Q: Which surface of the target, a bacterial nucleoside deaminase, does this 84-residue minibinder cover? Here are the sequences.

Target: MRQAIKLAQQAVANGDHPFGALLVREGVVVLTAVNSVHTHHDLTRHAELNLVSQAAQRFSREFLAECTLVTSTEPCAMCAGAIYWSGISRVVFGCSAAALGTIAGGDFLIPCAEIFARGNRPVTVIGPMLVKEGTAVHQQYWPRLR

Starting design: SEEARVLRELKDTEVAIGFLLADLAEATQEHKETLANAGRYSPGELAQARKDFADFMEEYTELMTGVKQRYGALQVELARVRAQ

The two are predicted to dock like this:
């Protein structure tokens, strides 16, 4: 989790929103991604979407089924759909969508577990984890933007 | 099946323990390095670093205790399912 939070901080340093994600198989980080909404001029370029898009190009669905997606913040509905389509079977997140909503505001804040529960393939959701560290990056970013 | 569900939940709990252990190792190493380089920091900065590590250890301990308790409960459930 701490590595995903550090990637979120790197995204801010790059001029993007504070979101970072990594893909882990058998304790090994095999891929990382950050938010690139501003740097790619694309509102869909969340950390998790970038991660899934790259992972789908590099790895088989069977490989991805053994992976865990570790992300600094609970995936939004768009990213949850991408994660489900990829075959990834576990998601670990730091800051919940609800906690982000109290800090940054927002709409369409659906817990990703509720989205995954609508599918026939089980996706395990673990979180929130390391809430103090995972929330701090949002507390430092969003109030300054307003 | 019920056994397959319990085995999946055991695996997921093992994965969570692994991530918590990796976070502990990283946080501990960073804190050691900060203390070894204490001359680079003010007393206030060292006090903040000690507080940050204590806060991490508190949350880590709570999370690890809960995950280990779940792991033990799942092992008991697995034994019961296999006895059916």
């Amino acid at each position: 989790m701490r590595q995903a939070i550090k990637l979120a901080q790197q995204a801010v340093a790059n001029g993007d929103h504070p979101f970072g994600a990594l893909l882990v198989r058998e304790g090994v980080v095999v891929l990382t991604a950050v938010n690139s909404v501003h740097t790619h001029h694309d509102l869909t370029r969340h950390a998790e979407l970038n991660l899934v898009s790259q992972a789908a190009q590099r790895f088989s669905r069977e490989f991805l089924a053994e992976c865990t997606l570790v992300t600094s913040t609970e995936p939004c509905a768009m990213c949850a759909g991408a994660i489900y389509w990829s075959g990834i079977s576990r998601v670990v997140f730091g800051c919940s969508a609800a906690a982000l909503g109290t800090i940054a505001g927002g709409d369409f804040l659906i817990p990703c577990a509720e989205i995954f529960a609508r599918g026939n393939r089980p996706v395990t959701v673990i979180g929130p984890m390391l809430v103090k560290e995972g929330t701090a990056v949002h507390q430092q970013y969003w109030p300054r933007l307003r | 099946s019920e056994e397959a569900r319990v085995l999946r939940e055991l695996k997921d709990t093992e994965v969570a323990i692994g991530f918590l252990l990796a976070d502990l190792a990283e946080a501990t190493q960073e804190h050691k390095e900060t203390l070894a380089n204490a001359g680079r920091y003010s007393p206030g900065e060292l006090a903040q670093a000690r507080k940050d590590f204590a806060d991490f250890m508190e949350e880590y301990t709570e999370l690890m205790t809960g995950v280990k308790q779940r792991y033990g409960a799942l092992q008991v459930e697995l034994a019961r399912v296999r006895a059916q």

A: It covers a patch of strands bearing the target's T68, V70, R90, V92, T124 and I126, a loop carrying M129 and L130, and the start of a helix with R2 and K6. The binder's first helix runs across this surface, and its second lies against the loop. All structures and binding outcomes here are computed predictions, and none is measured.

Q: Taking the start as the working design, what does the binder edit F19S do?

A: Predicted affinity falls sharply. F19, on the first helix, rests against the target's V24, T68, V70 and V92, and the serine mutant has no reliable pose. A small polar side chain probably leaves this largely nonpolar patch uncovered.

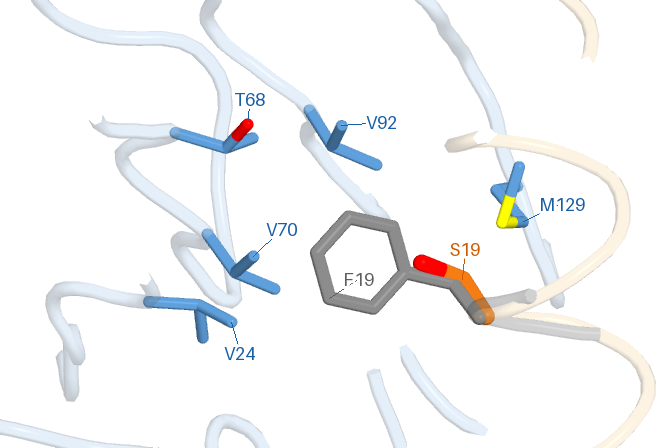
F19S is laid onto the earlier pose near target V24, T68, V70 and V92, with the old side chain gray, the new one orange and target residues blue. Here and below, any dashes link polar atoms that lie close in one sampled model; the text goes by what most predictions agree on, which may be fewer bonds.

Q: What about F56I, on the second helix?

A: Predicted affinity holds about level, so F56 stays. Both side chains touch the target's L130, but the binder shifts. Among other changes, its K11 gains a salt bridge to target E66, and its D12 trades a hydrogen bond with target T124 for one with S89. The gains and losses may cancel.

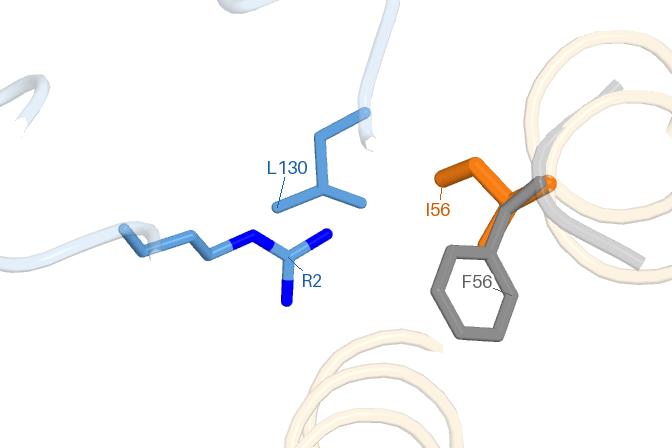
F56I is shown near target R2 and L130, with the old binder laid onto the new pose.

Q: How does A27L/E59Q fare?

A: There is a large fall in predicted affinity. The binder's A27 sits against target R2, while its E59 touches target L130 and hydrogen-bonds to the backbone of V131. The mutant cannot be placed with confidence. Leucine may crowd the arginine, or glutamine may weaken the hydrogen bond, but the two effects cannot be separated.

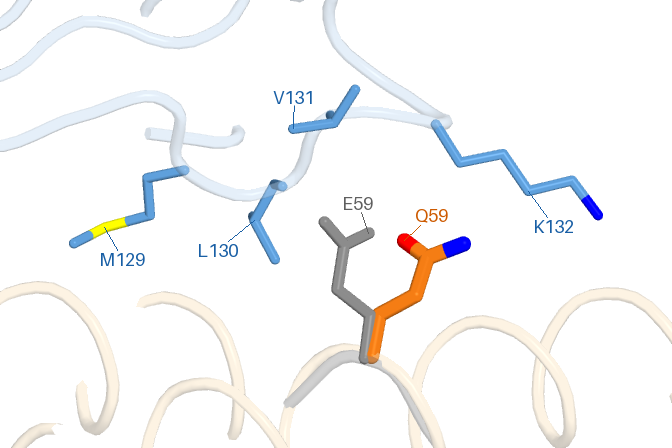
E59Q is laid onto the earlier pose beside target L130, V131 and K132.

Q: What happens with V67Y?

A: Predicted affinity rises, and this mutant becomes the working design. V67, on the second helix, has no consistent contact with the target, whereas tyrosine reaches the target's M129. An aromatic ring suits methionine's flexible, sulfur-containing side chain, and it probably extends the buried surface.

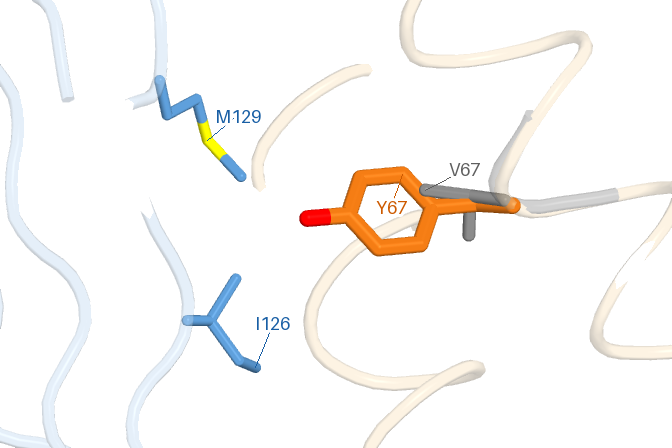
V67Y is shown with target I126 and M129.

Q: With Y67 in place, what does L20F do?

A: It lowers predicted affinity, so L20 stays. Leucine and phenylalanine both lie against the target's M129, but in the mutant the binder's Y67 loses its own contact with that methionine. The larger ring may compete with the tyrosine for room.

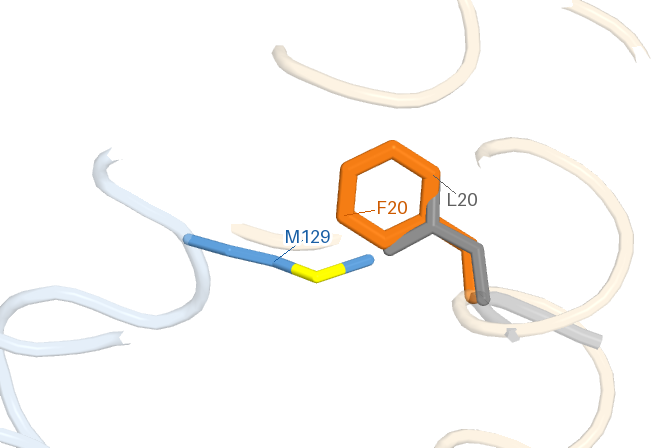
L20F is shown beside target M129.

Q: And D23T/E30I?

A: Predicted affinity falls steeply. The binder's D23 hydrogen-bonds to the backbone of target M1 and R2, and its E30 forms salt bridges with target R2 and K6. Without these two acids, no dependable pose emerges. Negative charge should suit both exposed backbone amides and basic side chains, though either edit could account for the loss.

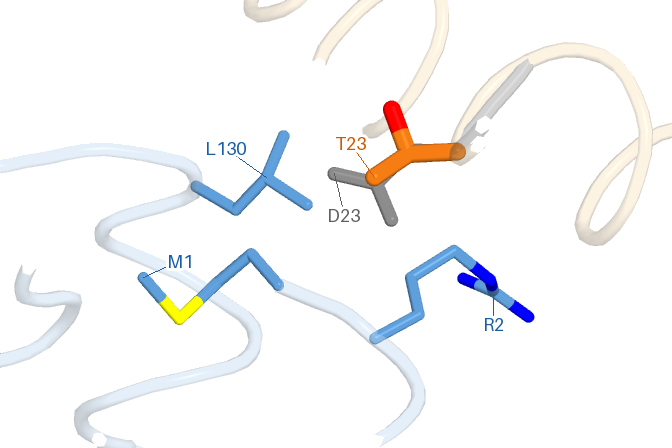
D23T is laid onto the earlier pose near target M1, R2 and L130.

Q: How does F56D compare with the working design?

A: Its predicted affinity is lower. The binder's F56 lies against target R2 and L130 in the working design, while aspartate gives up both and sits close to target E133. Lost packing and repulsion between the acids are likely causes. The binder's Y60 picks up hydrogen bonds to target R2 and E133 and touches L130, apparently without making up the difference.

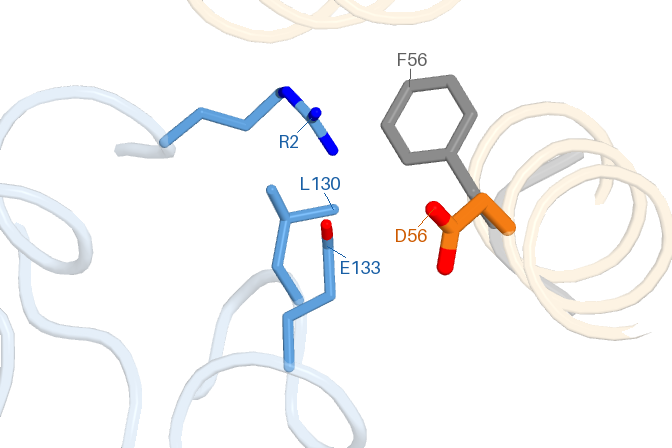
F56D is shown with target R2, L130 and E133.

Q: What does L20Y give?

A: A large fall in predicted affinity. Leucine rests on the target's M129, and with tyrosine the binder's placement becomes uncertain. Since phenylalanine also loses ground here, the position seems short of room for a ring, and the hydroxyl may add the cost of burying a polar group.

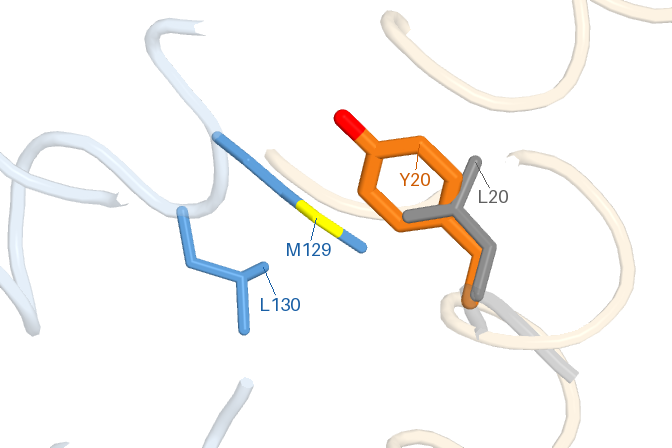
L20Y is shown near target M129 and L130.

Q: What about V15Y?

A: Predicted affinity falls, and valine stays. The binder's V15 touches target R90. Tyrosine keeps that contact and adds a hydrogen bond to the arginine, but the salt bridge between binder D12 and target R90 disappears. The new bond may be worth less than the one it displaces.

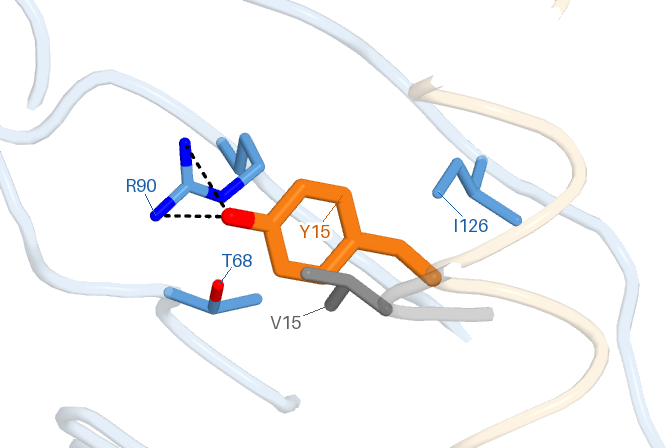
V15Y is shown with target T68, R90 and I126.

Q: How does F19N/F56Y turn out?

A: Predicted affinity drops a long way. The binder's F19 covers the patch around target V70 and V92, its F56 meets target R2 and L130, and the mutant finds no convincing pose. A polar residue at 19 is a plausible cause, given F19S, but F56Y may contribute too.

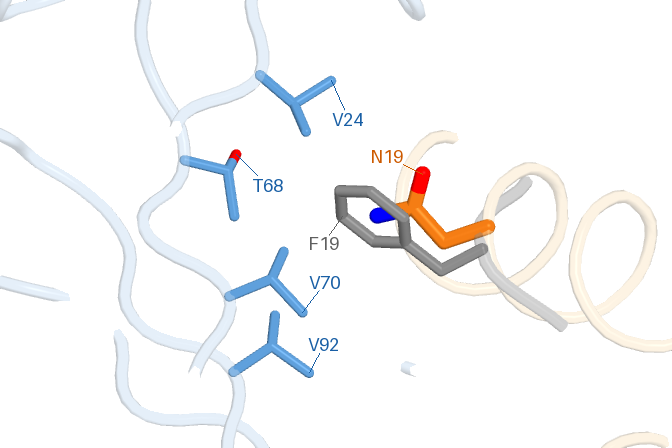
F19N is laid onto the earlier pose near target V24, T68, V70 and V92.

Q: And K11Q?

A: Predicted affinity is essentially unchanged, and the working design keeps K11. Lysine and glutamine both only graze the target's R90, so the charge at this first-helix position seems to matter little.

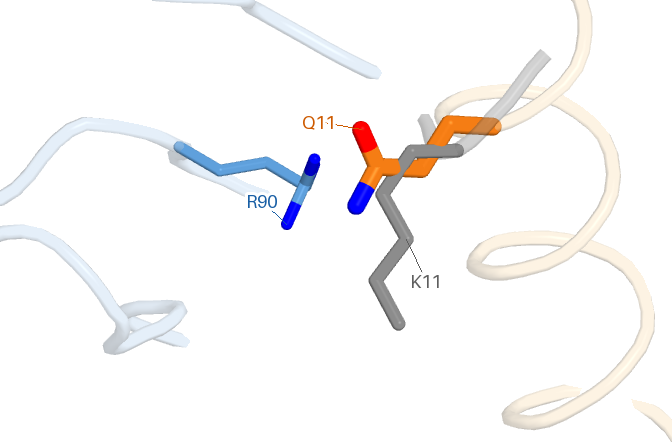
K11Q is shown beside target R90.

Q: What happens with F19L/Y60F?

A: Predicted affinity rises strongly, and both edits join Y67 in the working design. The binder's L19 keeps contact with target V70 and V92 while giving up V24 and T68, and its V15 now reaches that T68. Neither tyrosine nor phenylalanine at binder position 60 touches the target consistently. Leucine may let the first helix settle better on the strands, and F60 may act within the binder, but neither edit appears alone, so the gain belongs to the pair.

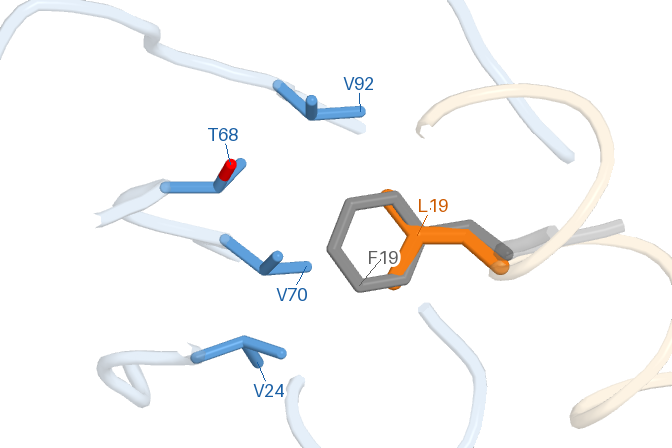
F19L is shown with target V24, T68, V70 and V92.

Q: What does V15Y do on this new background?

A: Here predicted affinity falls heavily. Tyrosine touches the target's T68 and R90, just as valine does, but the binder's L19 loses contact with target V70. On both backgrounds the ring costs a neighbor an interaction, which suggests that it is too bulky for this position.

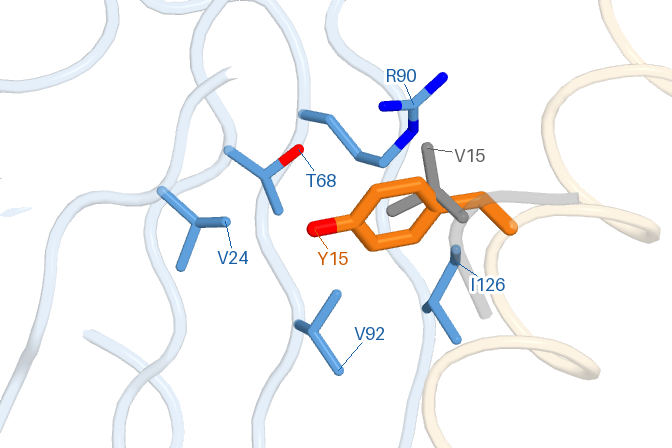
V15Y is shown with target V24, T68, R90, V92 and I126.

Q: How about E26F?

A: The fall in predicted affinity is large. The binder's E26 forms salt bridges with target R2 and K6, whereas phenylalanine merely brushes R2. This basic part of the target appears to need an opposite charge, and the ring offers little packing in return.

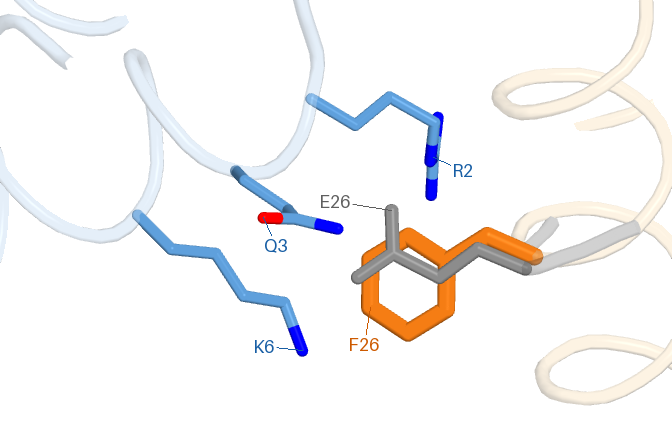
E26F is shown near target R2, Q3 and K6.

Q: What comes of L19T/A27D?

A: Predicted affinity falls far below that of the working design. The binder's L19 lies on target V70 and V92 and its A27 on target R2, while the mutant has no trustworthy pose. Threonine may be too short and polar for the valines, and aspartate may fit poorly in alanine's space. Their separate shares are unknown.

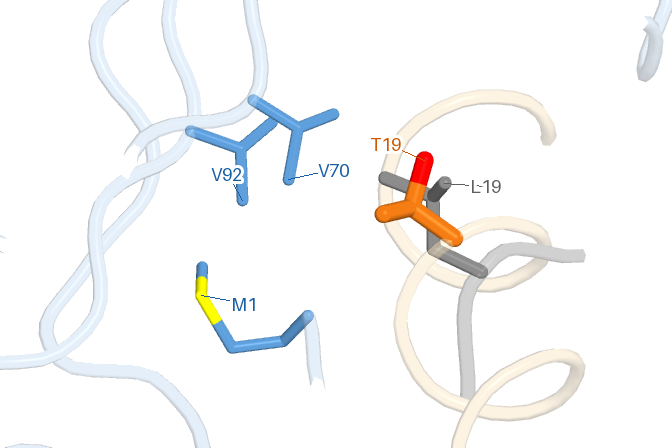
L19T is laid onto the earlier pose near target M1, V70 and V92.

Q: And the single edit A27E?

A: Predicted affinity falls sharply. Glutamate keeps alanine's contact with the target's R2 and even adds a salt bridge to it. However, it also comes close to target E133, and the binder's F56 loses its contact with that arginine. Repulsion and crowding probably outweigh the new charge pair.

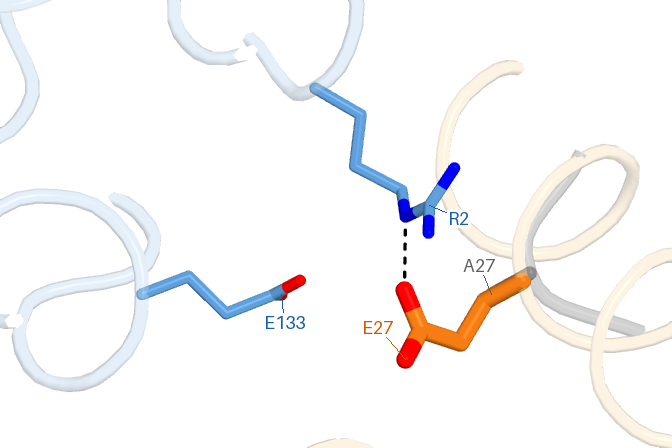
A27E is shown with target R2 and E133.

Q: What does R8M do?

A: It leaves predicted affinity about where it is, so R8 stays. Neither side chain makes lasting contact with the target, which fits a position outside the interface.

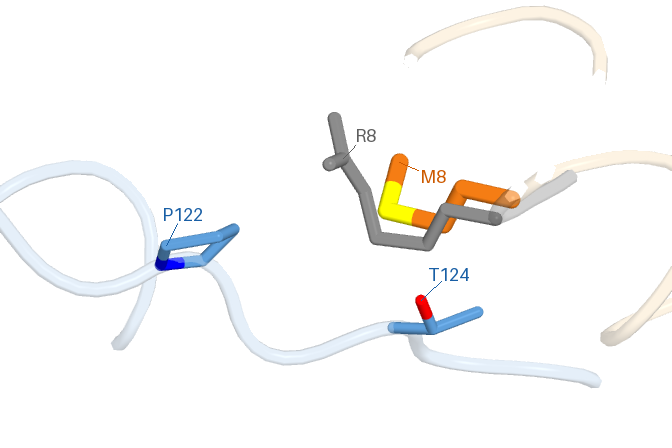
R8M is shown with target P122 and T124.

Q: How does Y67K fare?

A: Predicted affinity falls, and tyrosine is kept. The binder's Y67 rests on target M129, while lysine only skims target I126, and the binder's A16 loses its contact with that isoleucine. Together with the result for valine, this suggests that the ring's reach to the methionine is what helps.

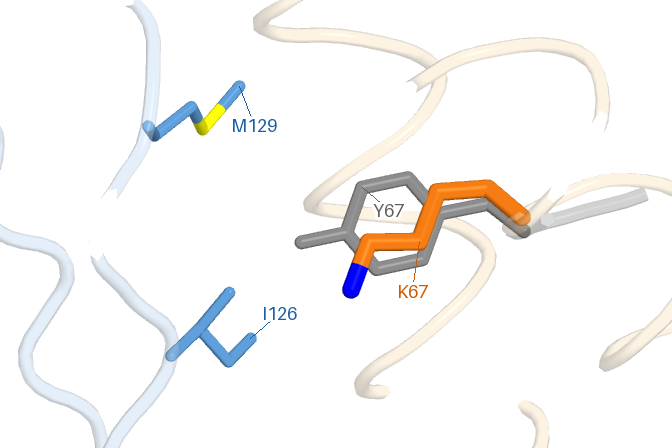
Y67K is shown with target I126 and M129.

Q: Which design ranks highest overall?

A: The one carrying F19L/Y60F/V67Y. Its predicted affinity is far above that of the start, and its interface is modelled with confidence.

Its sequence is: SEEARVLRELKDTEVAIGLLLADLAEATQEHKETLANAGRYSPGELAQARKDFADFMEEFTELMTGYKQRYGALQVELARVRAQ

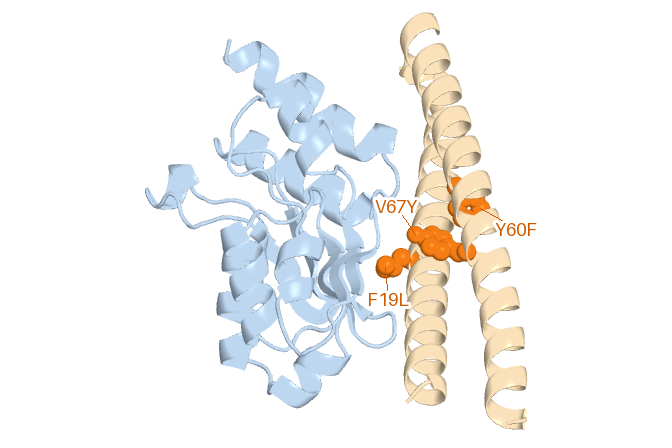
The whole final complex is shown with the target pale blue, the binder pale orange and the side chains of F19L/Y60F/V67Y as orange spheres.

Q: What does this target want from a binder?

A: The predictions favor a closely fitted nonpolar center. That means leucine at binder position 19 over target V70 and V92, in company with F60, and leucine at 20 with tyrosine at 67 around target M129. A hydrophobic residue at 56 suits target L130, and compact side chains suit 15 and 27.

Around that center they favor acids on the binder: D12 for target R90, D23 for the backbone of target M1 and R2, and E26 and E30 for target R2 and K6. Of these, only E26 has the support of a single edit. Positions 8 and 11 tolerate the substitutions tried.

They disfavor small polar residues at 19, aromatic rings at 15, 20 and 26, and acids at 27 or 56, near the target's E133. They also warn against gaining a hydrogen bond or salt bridge at the cost of a neighbor's contact.